# Fitting a nanobody to a MOSC domain-containing protein

The target, a bacterial MOSC domain-containing protein, poses a problem of mixed chemistry. Its strands and loops place greasy methionine, valine and phenylalanine beside charged arginine, glutamate and aspartate. A binder has to cover nonpolar surface while leaving polar groups a partner or access to water.

Target sequence: MRPSIAELISQFPHEGQVDWIGVRPERKATLLEPTSVQARFIGLEGDHRSTAGKRAVTLIQTEHLDLIRRFVRSDDITFADLRRNIAVSGVNLLALRRQMIVIGGAVLRISGPCAPCSRMETIMGQGGYNAMRGHGGVTAEVVTEGLISIGDSVRHQLDD

Starting nanobody: QVQLVESGGGLVQAGGSLRLSCAASGNLSGILSMGWYRQTPGSQRELVATINLLPGRGAGNTNYVDSVKGRFTISGDNAKNTVYLQMSSLKPEDTAVYYCNLVELLGPSYGYSSYWGQGTQVTVSS

Predicted starting complex, target first:
């Protein structure tokens, strides 16, 4: 019996892990890097972004920092520079588009790709925007509030 | 339509206990989670506790806000589509309207629906 496409897109080989959390209390404030954060319907507690919906939280794959560094040939780029809330390793976030993840105590629904801000050209130099485009992670909606901590597992909600 | 019926709120002295109940009725595709949130006037609705009711990995997992850990216990009866919140060692700062929440899964890749009860007042006198 062949698996359907729907079955295939629900299969993941391993759980992911939360590696990094960043919140910015005000648009121009210094980024904070807490070890845990409460995910609220309006976004991460302590973050200046405070609007429920499809862009409440942003996530990026940890592995994509290495790709971006290679494209811009700079080891100085950090997660703080990329302006995303949460770095996650070990799971393909784009494959989770429109699906739910359990991340720590929270449930998020991945909305879609998160386009980089034009500010990436200033931060990473000429071509920085395109170096991140396609590797800039995803936006997500908070379905169930909960605490998210560094080291927490990340899994597809329907992965039994 | 899914309806949530809450019960168990009221007035209690500090140090006392209350048990909230919330039962879901109607046709449901499947319940991902149920939970309790609370709100005071002028504040955002805040998480109190959730429980994962979806069968499989993670079934029965609970999550609490720090301010209630060790005092409140959430439990679920999946066969009855019901969630309970046992509240003990109540403090005046627990005074709020408590709302039941249910998250229904509509199937893979179709998203979810979120339902809320009407709220039940809990008042803790000092």
């Amino acid at each position: 019996m062949r698996p359907s496409i729907a079955e295939l897109i629900s299969q993941f080989p391993h759980e992911g892990q939360v590696d990094w959390i960043g919140v910015r209390p005000e648009r121009k404030a210094t980024l904070l890097e807490p070890t845990s954060v409460q995910a609220r319907f309006i976004g991460l507690e302590g973050d200046h972004r405070s609007t429920a919906g499809k862009r409440a939280v942003t996530l990026i794959q940890t592995e994509h920092l290495d790709l971006i560094r290679r494209f811009v040939r700079s080891d100085d780029i950090t997660f703080a520079d990329l302006r995303r809330n949460i770095a996650v390793s070990g799971v393909n976030l784009l494959a989770l588009r429109r699906q739910m993840i359990v991340i720590g105590g929270a449930v998020l629904r991945i909305s879609g790709p998160c386009a980089p801000c034009s500010r990436m050209e200033t931060i990473m130099g000429q071509g920085g925007y395109n170096a991140m485009r396609g590797h800039g992670g995803v936006t997500a909606e908070v379905v169930t509030e909960g605490l998210i901590s560094i080291g927490d597992s990340v899994r597809h909600q329907l992965d039994d | 339509q899914v309806q949530l019926v809450e019960s168990g709120g009221g007035l209690v002295q500090a140090g006392g206990s209350l048990r909230l109940s919330c039962a879901a009725s109607g046709n449901l595709s499947g319940i991902l989670s149920m939970g309790w949130y609370r709100q005071t006037p002028g504040s955002q609705r805040e998480l109190v506790a959730t429980i994962n009711l979806l069968p499989g990995r993670g079934a029965g997992n609970t999550n609490y806000v720090d301010s209630v850990k060790g005092r409140f216990t959430i439990s679920g009866d999946n066969a009855k589509n019901t969630v309970y919140l046992q509240m003990s060692s109540l403090k005046p700062e627990d005074t709020a309207v408590y709302y039941c929440n249910l998250v229904e899964l509509l199937g893979p890749s179709y998203g979810y629906s979120s339902y809320w009860g009407q709220g039940t007042q809990v008042t803790v006198s000092s």

Numbering runs sequentially along each chain, without an antibody scheme. All structures and mutation effects are computed predictions, not measurements. Each trial modifies the incumbent, the best design so far.

## Trial 1

Problem: How would binding shift if the nanobody took on G30S in CDR1?

Solution: It is predicted to strengthen, and G30S is kept. Glycine has no stable partner, whereas serine, with its small polar side chain, hydrogen-bonds to target D159. This apparently outweighs the lost bond between binder S33 and target T144.

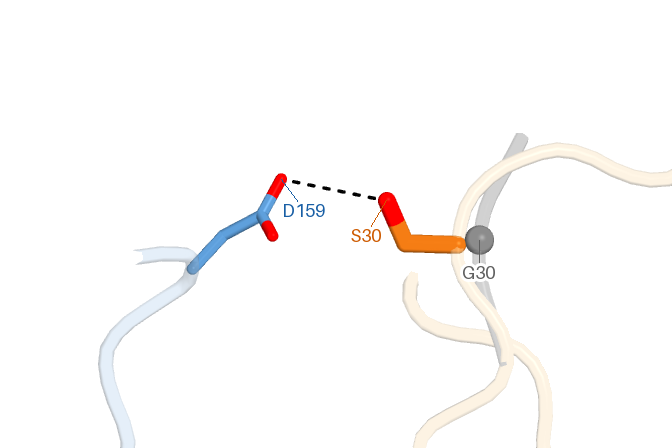
G30S beside target D159, with the old side chain gray, the new one orange and the target blue. The close-ups each come from a single predicted structure, whose polar contacts are dashed; the description keeps to bonds found in a majority of the models.

## Trial 2

Problem: Does S29R in CDR1 tend to improve or spoil binding?

Solution: It improves predicted binding and joins the incumbent. Neither residue touches the target consistently, so contacts do not explain the gain.

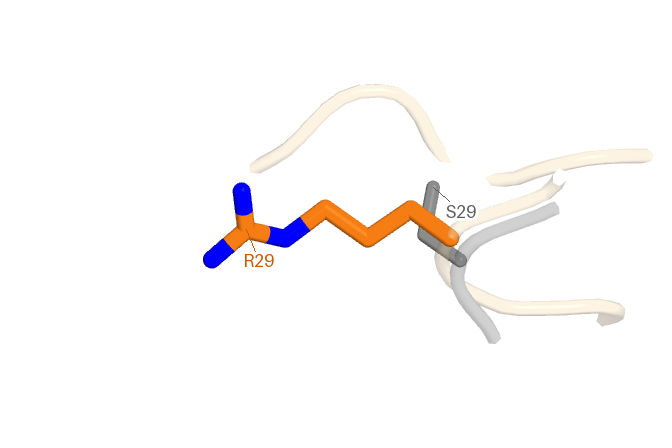
S29R, with no target residue near enough to draw.

## Trial 3

Problem: If S114R enters CDR3, does binding go down?

Solution: Yes, predicted binding drops sharply, so serine stays. Unlike serine, arginine reaches the target, resting against F41 and hydrogen-bonding to the V142 backbone. However, binder V103 leaves target V143, and binder Y37 exchanges its bond to the target E145 backbone for another to that residue. The long side chain may disturb a better existing fit.

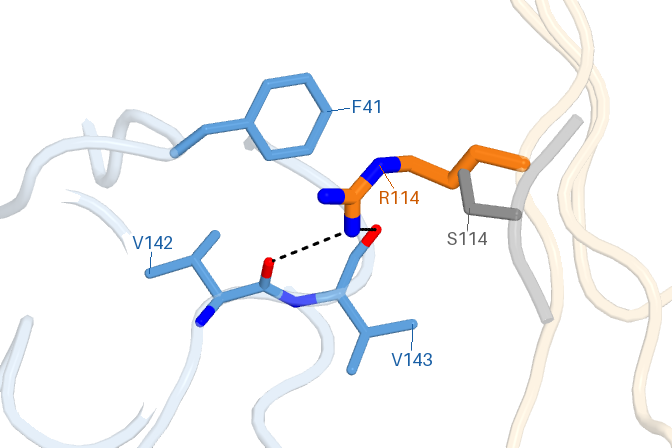
S114R with target F41, V142 and V143.

## Trial 4

Problem: Is binding impaired by G107H in CDR3?

Solution: Yes, severely in the prediction, and the mutation is dropped. The glycine backbone hydrogen-bonds to target D159, while histidine holds no lasting contact. In this pose, the loop may need a shape that glycine adopts more easily.

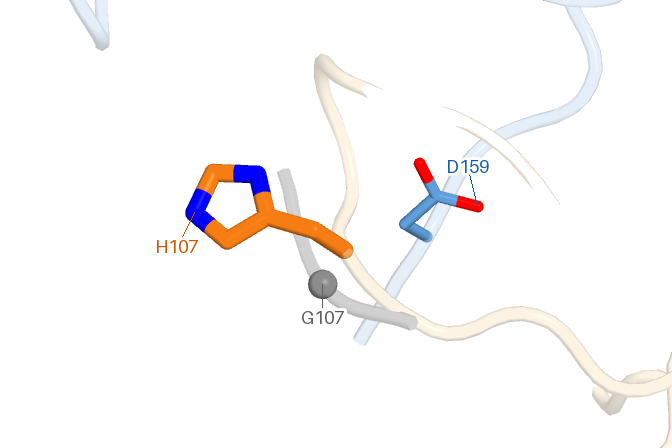
G107H with target D159.

## Trial 5

Problem: Does binding survive L106Y in CDR3 intact?

Solution: No, it is expected to weaken, so leucine remains. Neither residue has a steady target partner, leaving the cause unclear.

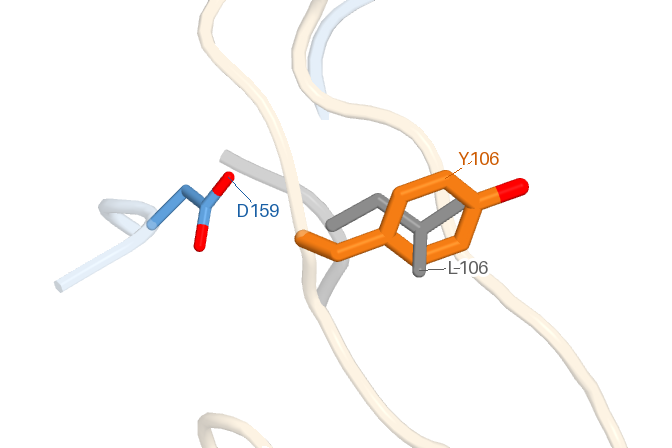
L106Y with target D159.

## Trial 6

Problem: Would G107A in CDR3 make a stronger or weaker candidate?

Solution: Weaker, by prediction, and glycine stays. Alanine only grazes target D159 and loses the backbone hydrogen bond. That even a methyl group is costly suggests a constraint on loop shape in this pose.

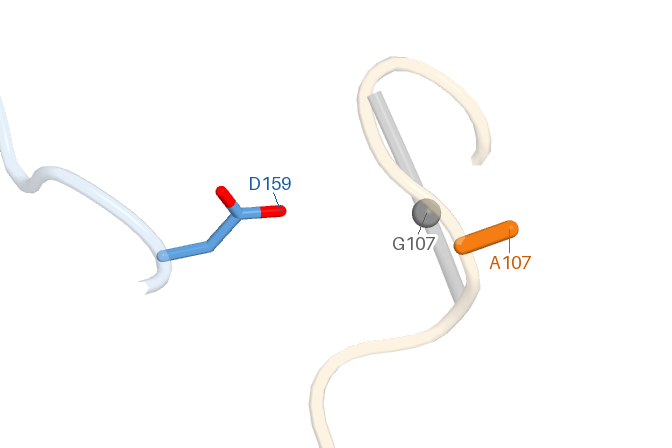
G107A with target D159.

## Trial 7

Problem: How would binding shift with G111V in CDR3?

Solution: It is predicted to weaken greatly, and the incumbent stands. Glycine brushes target M100 and R109, but valine keeps neither contact. Binder Y110 now engages target Q99, M100 and R109, while binder Y37 loses its bond to the target E145 backbone. Valine's branching close to the backbone may force an unfavorable rearrangement.

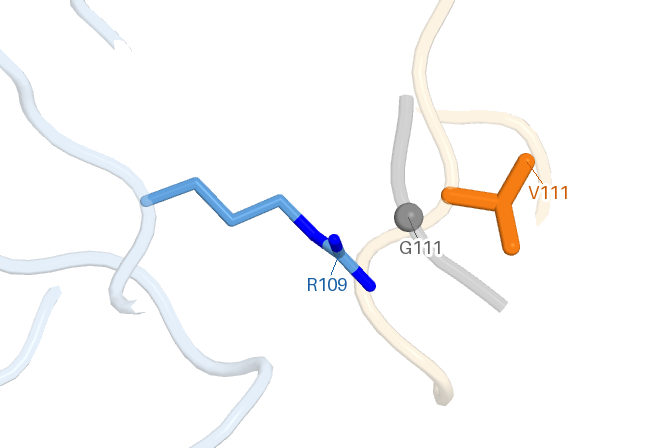
G111V with target R109.

## Trial 8

Problem: Does S33T in CDR1 tend to help or harm binding?

Solution: It helps modelled binding and is carried forward. Serine by now only skims target T144, whereas threonine hydrogen-bonds to it and packs against it. The added methyl plausibly fills space and steadies the hydroxyl. Binder R57 also settles against target R155, despite their like charges.

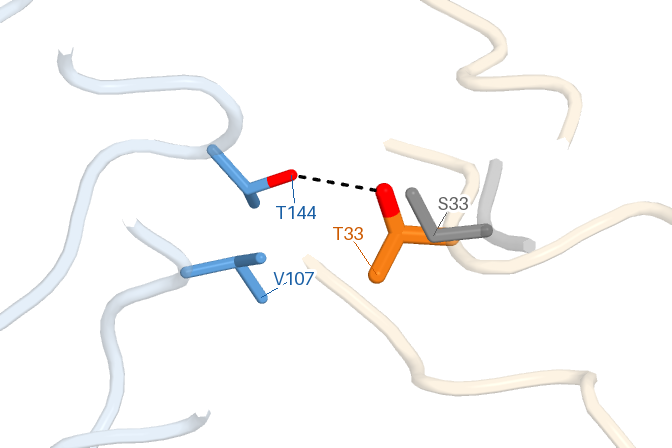
S33T with target V107 and T144.

## Trial 9

Problem: If CDR3 takes on S109G, does binding fall?

Solution: No, predicted binding holds steady, and the incumbent is retained. Serine has no regular partner, and glycine's glancing contacts with target Q99 and R109 seem to add little.

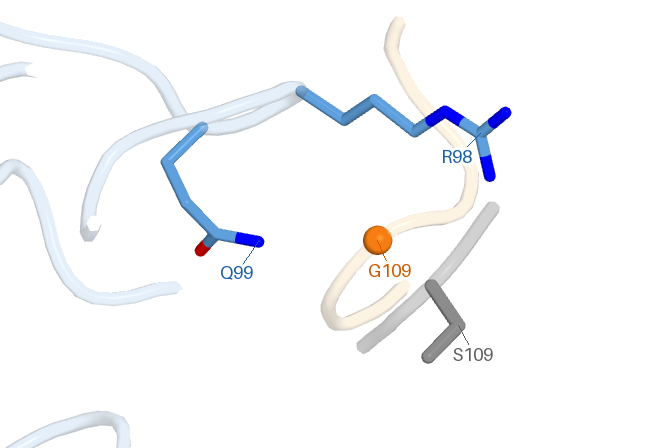
S109G with target R98 and Q99.

## Trial 10

Problem: Is binding impaired by L54I+G107K+P108Y+Y112K, spanning CDR2 and CDR3?

Solution: Yes, predicted binding suffers badly, and the set is discarded. The variant cannot be placed reliably, so its contacts are unknown. In the incumbent, L54 and P108 touch the target lightly, G107 bonds to target D159, and Y112 lies against target M100, R109, E141 and V143, hydrogen-bonding to E141. Replacing that ring with flexible, charged lysine is a plausible culprit, but no mutation is isolated.

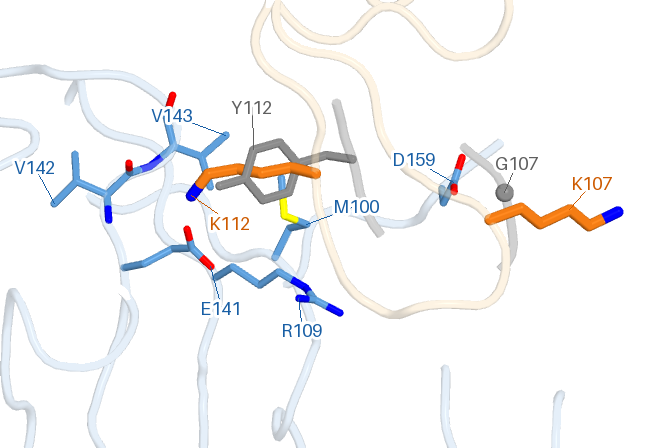
Y112K and G107K laid onto the earlier pose, with target M100, R109, E141, V143 and D159.

## Trial 11

Problem: Does binding come through E104Q in CDR3 intact?

Solution: Yes, it is computed to be about the same, and glutamate stays. Neither residue engages the target steadily, so this charge seems unimportant. Binder L54 gains packing against target Q157 without evident benefit.

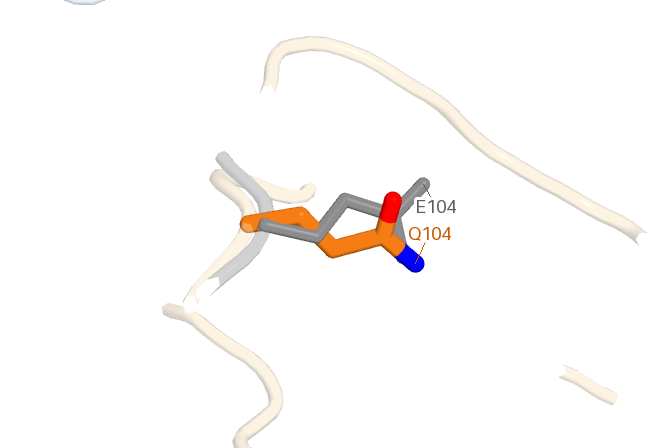
E104Q, with no target residue within drawing range.

## Trial 12

Problem: Would Y110T in CDR3 give a stronger or weaker binder?

Solution: Neither, as modelled, so the incumbent remains. Tyrosine has no firm contact to lose, and threonine just reaches target R109. Binder Q44 gains a hydrogen bond to target R40 and binder L54 meets target Q157, yet no net gain follows.

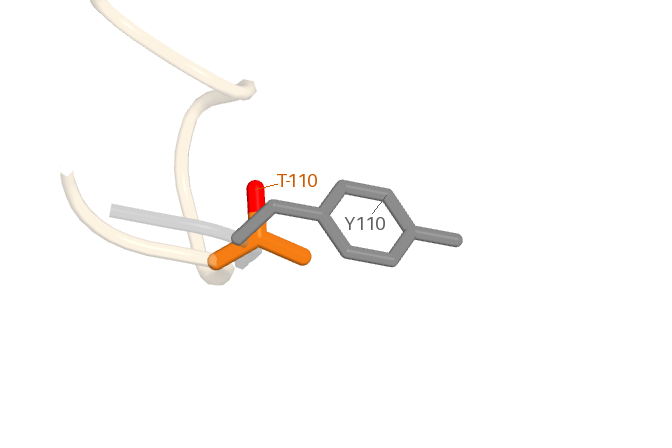
Y110T, with no target residue close enough to show.

## Trial 13

Problem: How would binding respond to G111E in CDR3?

Solution: It is predicted to hardly shift, and the mutation is not adopted. Glutamate replaces glycine's faint contacts with a salt bridge to target R109, and binder L54, S109 and Y110 gain contacts. Meanwhile, hydrogen bonds to target E145 and D159 vanish, as does packing against target R155. Gains and losses may cancel, with the charge pair offering compensation that valine cannot.

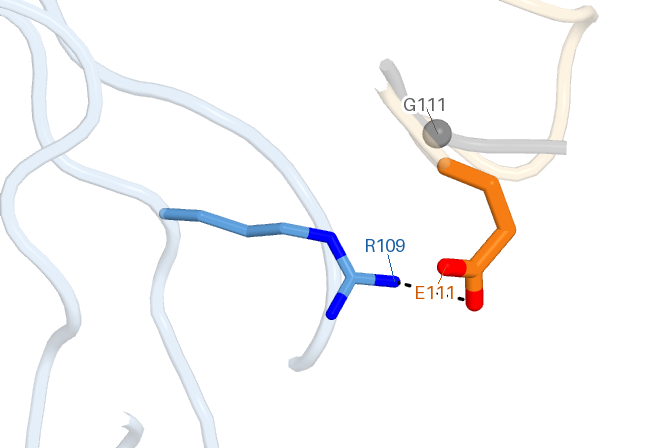
G111E with target R109.

## Trial 14

Problem: Does T33S+G107R+P108H+Y112W, across CDR1 and CDR3, tend to improve or spoil binding?

Solution: It spoils predicted binding by a wide margin, and none of it is kept. Serine retains the bond to target T144 but loses the packing. The backbone bond to target D159 passes from binder position 107 to H108. Tryptophan covers target M100, E141 and V143 but lacks tyrosine's bond to E141 and contact with R109. Binder Y37 also loses its bond to target E145, and binder N63 its packing against target G105. Any of these changes could contribute.

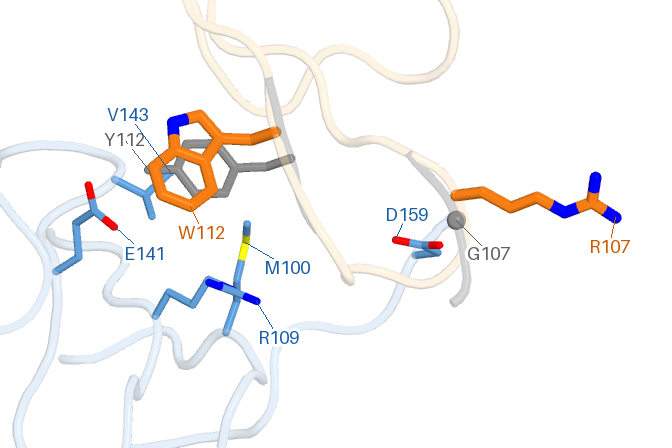
Y112W and G107R with target M100, R109, E141, V143 and D159.

## Trial 15

Problem: If R57Y enters CDR2, does binding go down?

Solution: No, it is expected to hold level, and arginine stays. Arginine forms a salt bridge with target E15 and both packing and a backbone hydrogen bond with target R155. Tyrosine keeps only the packing. Relief from repulsion between the two arginines may offset the losses.

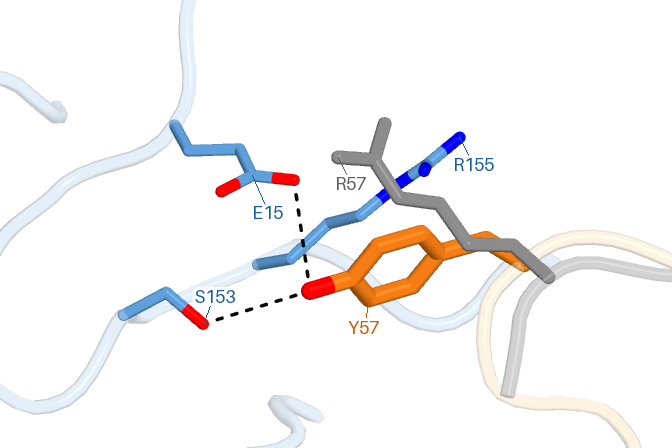
R57Y with target E15, S153 and R155.

## Trial 16

Problem: Is binding impaired by N52I+L53Y+G58P+G107N, spanning CDR2 and CDR3?

Solution: Not at all: predicted binding is enhanced, and this variant becomes the incumbent. Binder N52 only brushes target R155 and Q157, whereas isoleucine nestles against target V102 and G105. Position 53 remains without a stable partner, P58 loses glycine's light touch on target R155, and N107 loses the bond to target D159.

The pose also shifts. Binder L32 moves from target Q157 to L158, binder L54 packs against target V102 and R155, and binder R57 gives up its salt bridge and packing. Better nonpolar contact may outweigh the lost polar bonds and make G107 dispensable, though no single mutation can be credited.

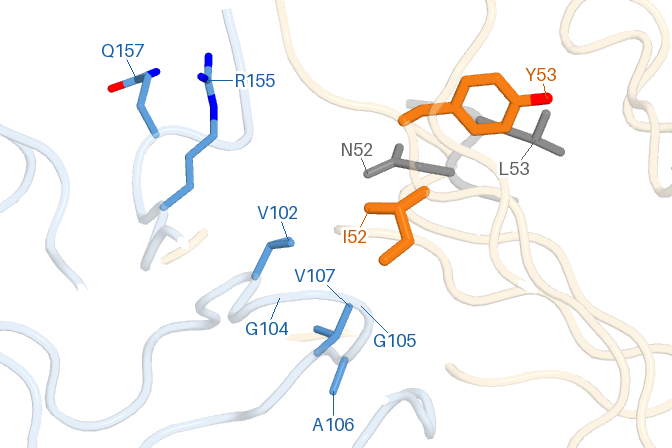
N52I and L53Y with nearby target residues, including V102, G105, R155 and Q157.

## The resulting design

The best design carries S29R+G30S+S33T+N52I+L53Y+G58P+G107N. It is predicted to bind far better than the start, with a confidently modelled interface.

Final sequence: QVQLVESGGGLVQAGGSLRLSCAASGNLRSILTMGWYRQTPGSQRELVATIIYLPGRPAGNTNYVDSVKGRFTISGDNAKNTVYLQMSSLKPEDTAVYYCNLVELLNPSYGYSSYWGQGTQVTVSS

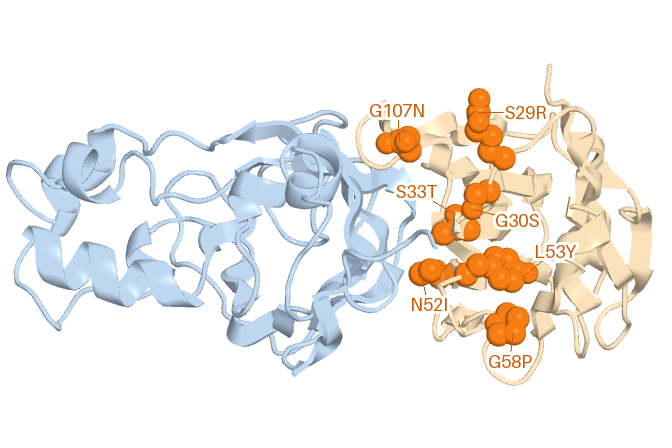
The final complex, with the target pale blue, the binder pale orange and side chains changed from the start as orange spheres.

## What this target wants

The predictions favor nonpolar cover of the target's strands, supported by well-placed hydrogen bonds. Binder Y112 supplies a ring for target M100, R109 and V143 and a hydrogen bond to target E141, although it is only ever replaced alongside other mutations. Threonine at binder position 33 combines packing and hydrogen bonding at target T144.

Aliphatic side chains suit the surrounding patches: binder I52 and L54 meet target V102, binder V103 meets target V143, and binder L32, P55 and L105 gather around target L158. The framework contributes too, with aromatic Y37 and W116 on target F41, and Y37 and L47 on target E145. Binder R29 and S30 are favored, though neither shows a steady contact in the final pose.

The predictions argue against arginine at binder position 114, valine at 111 and tyrosine at 106. They also disfavor histidine or alanine at 107 while its backbone bonds to target D159. A new contact appears worthwhile only when it brings more than it displaces.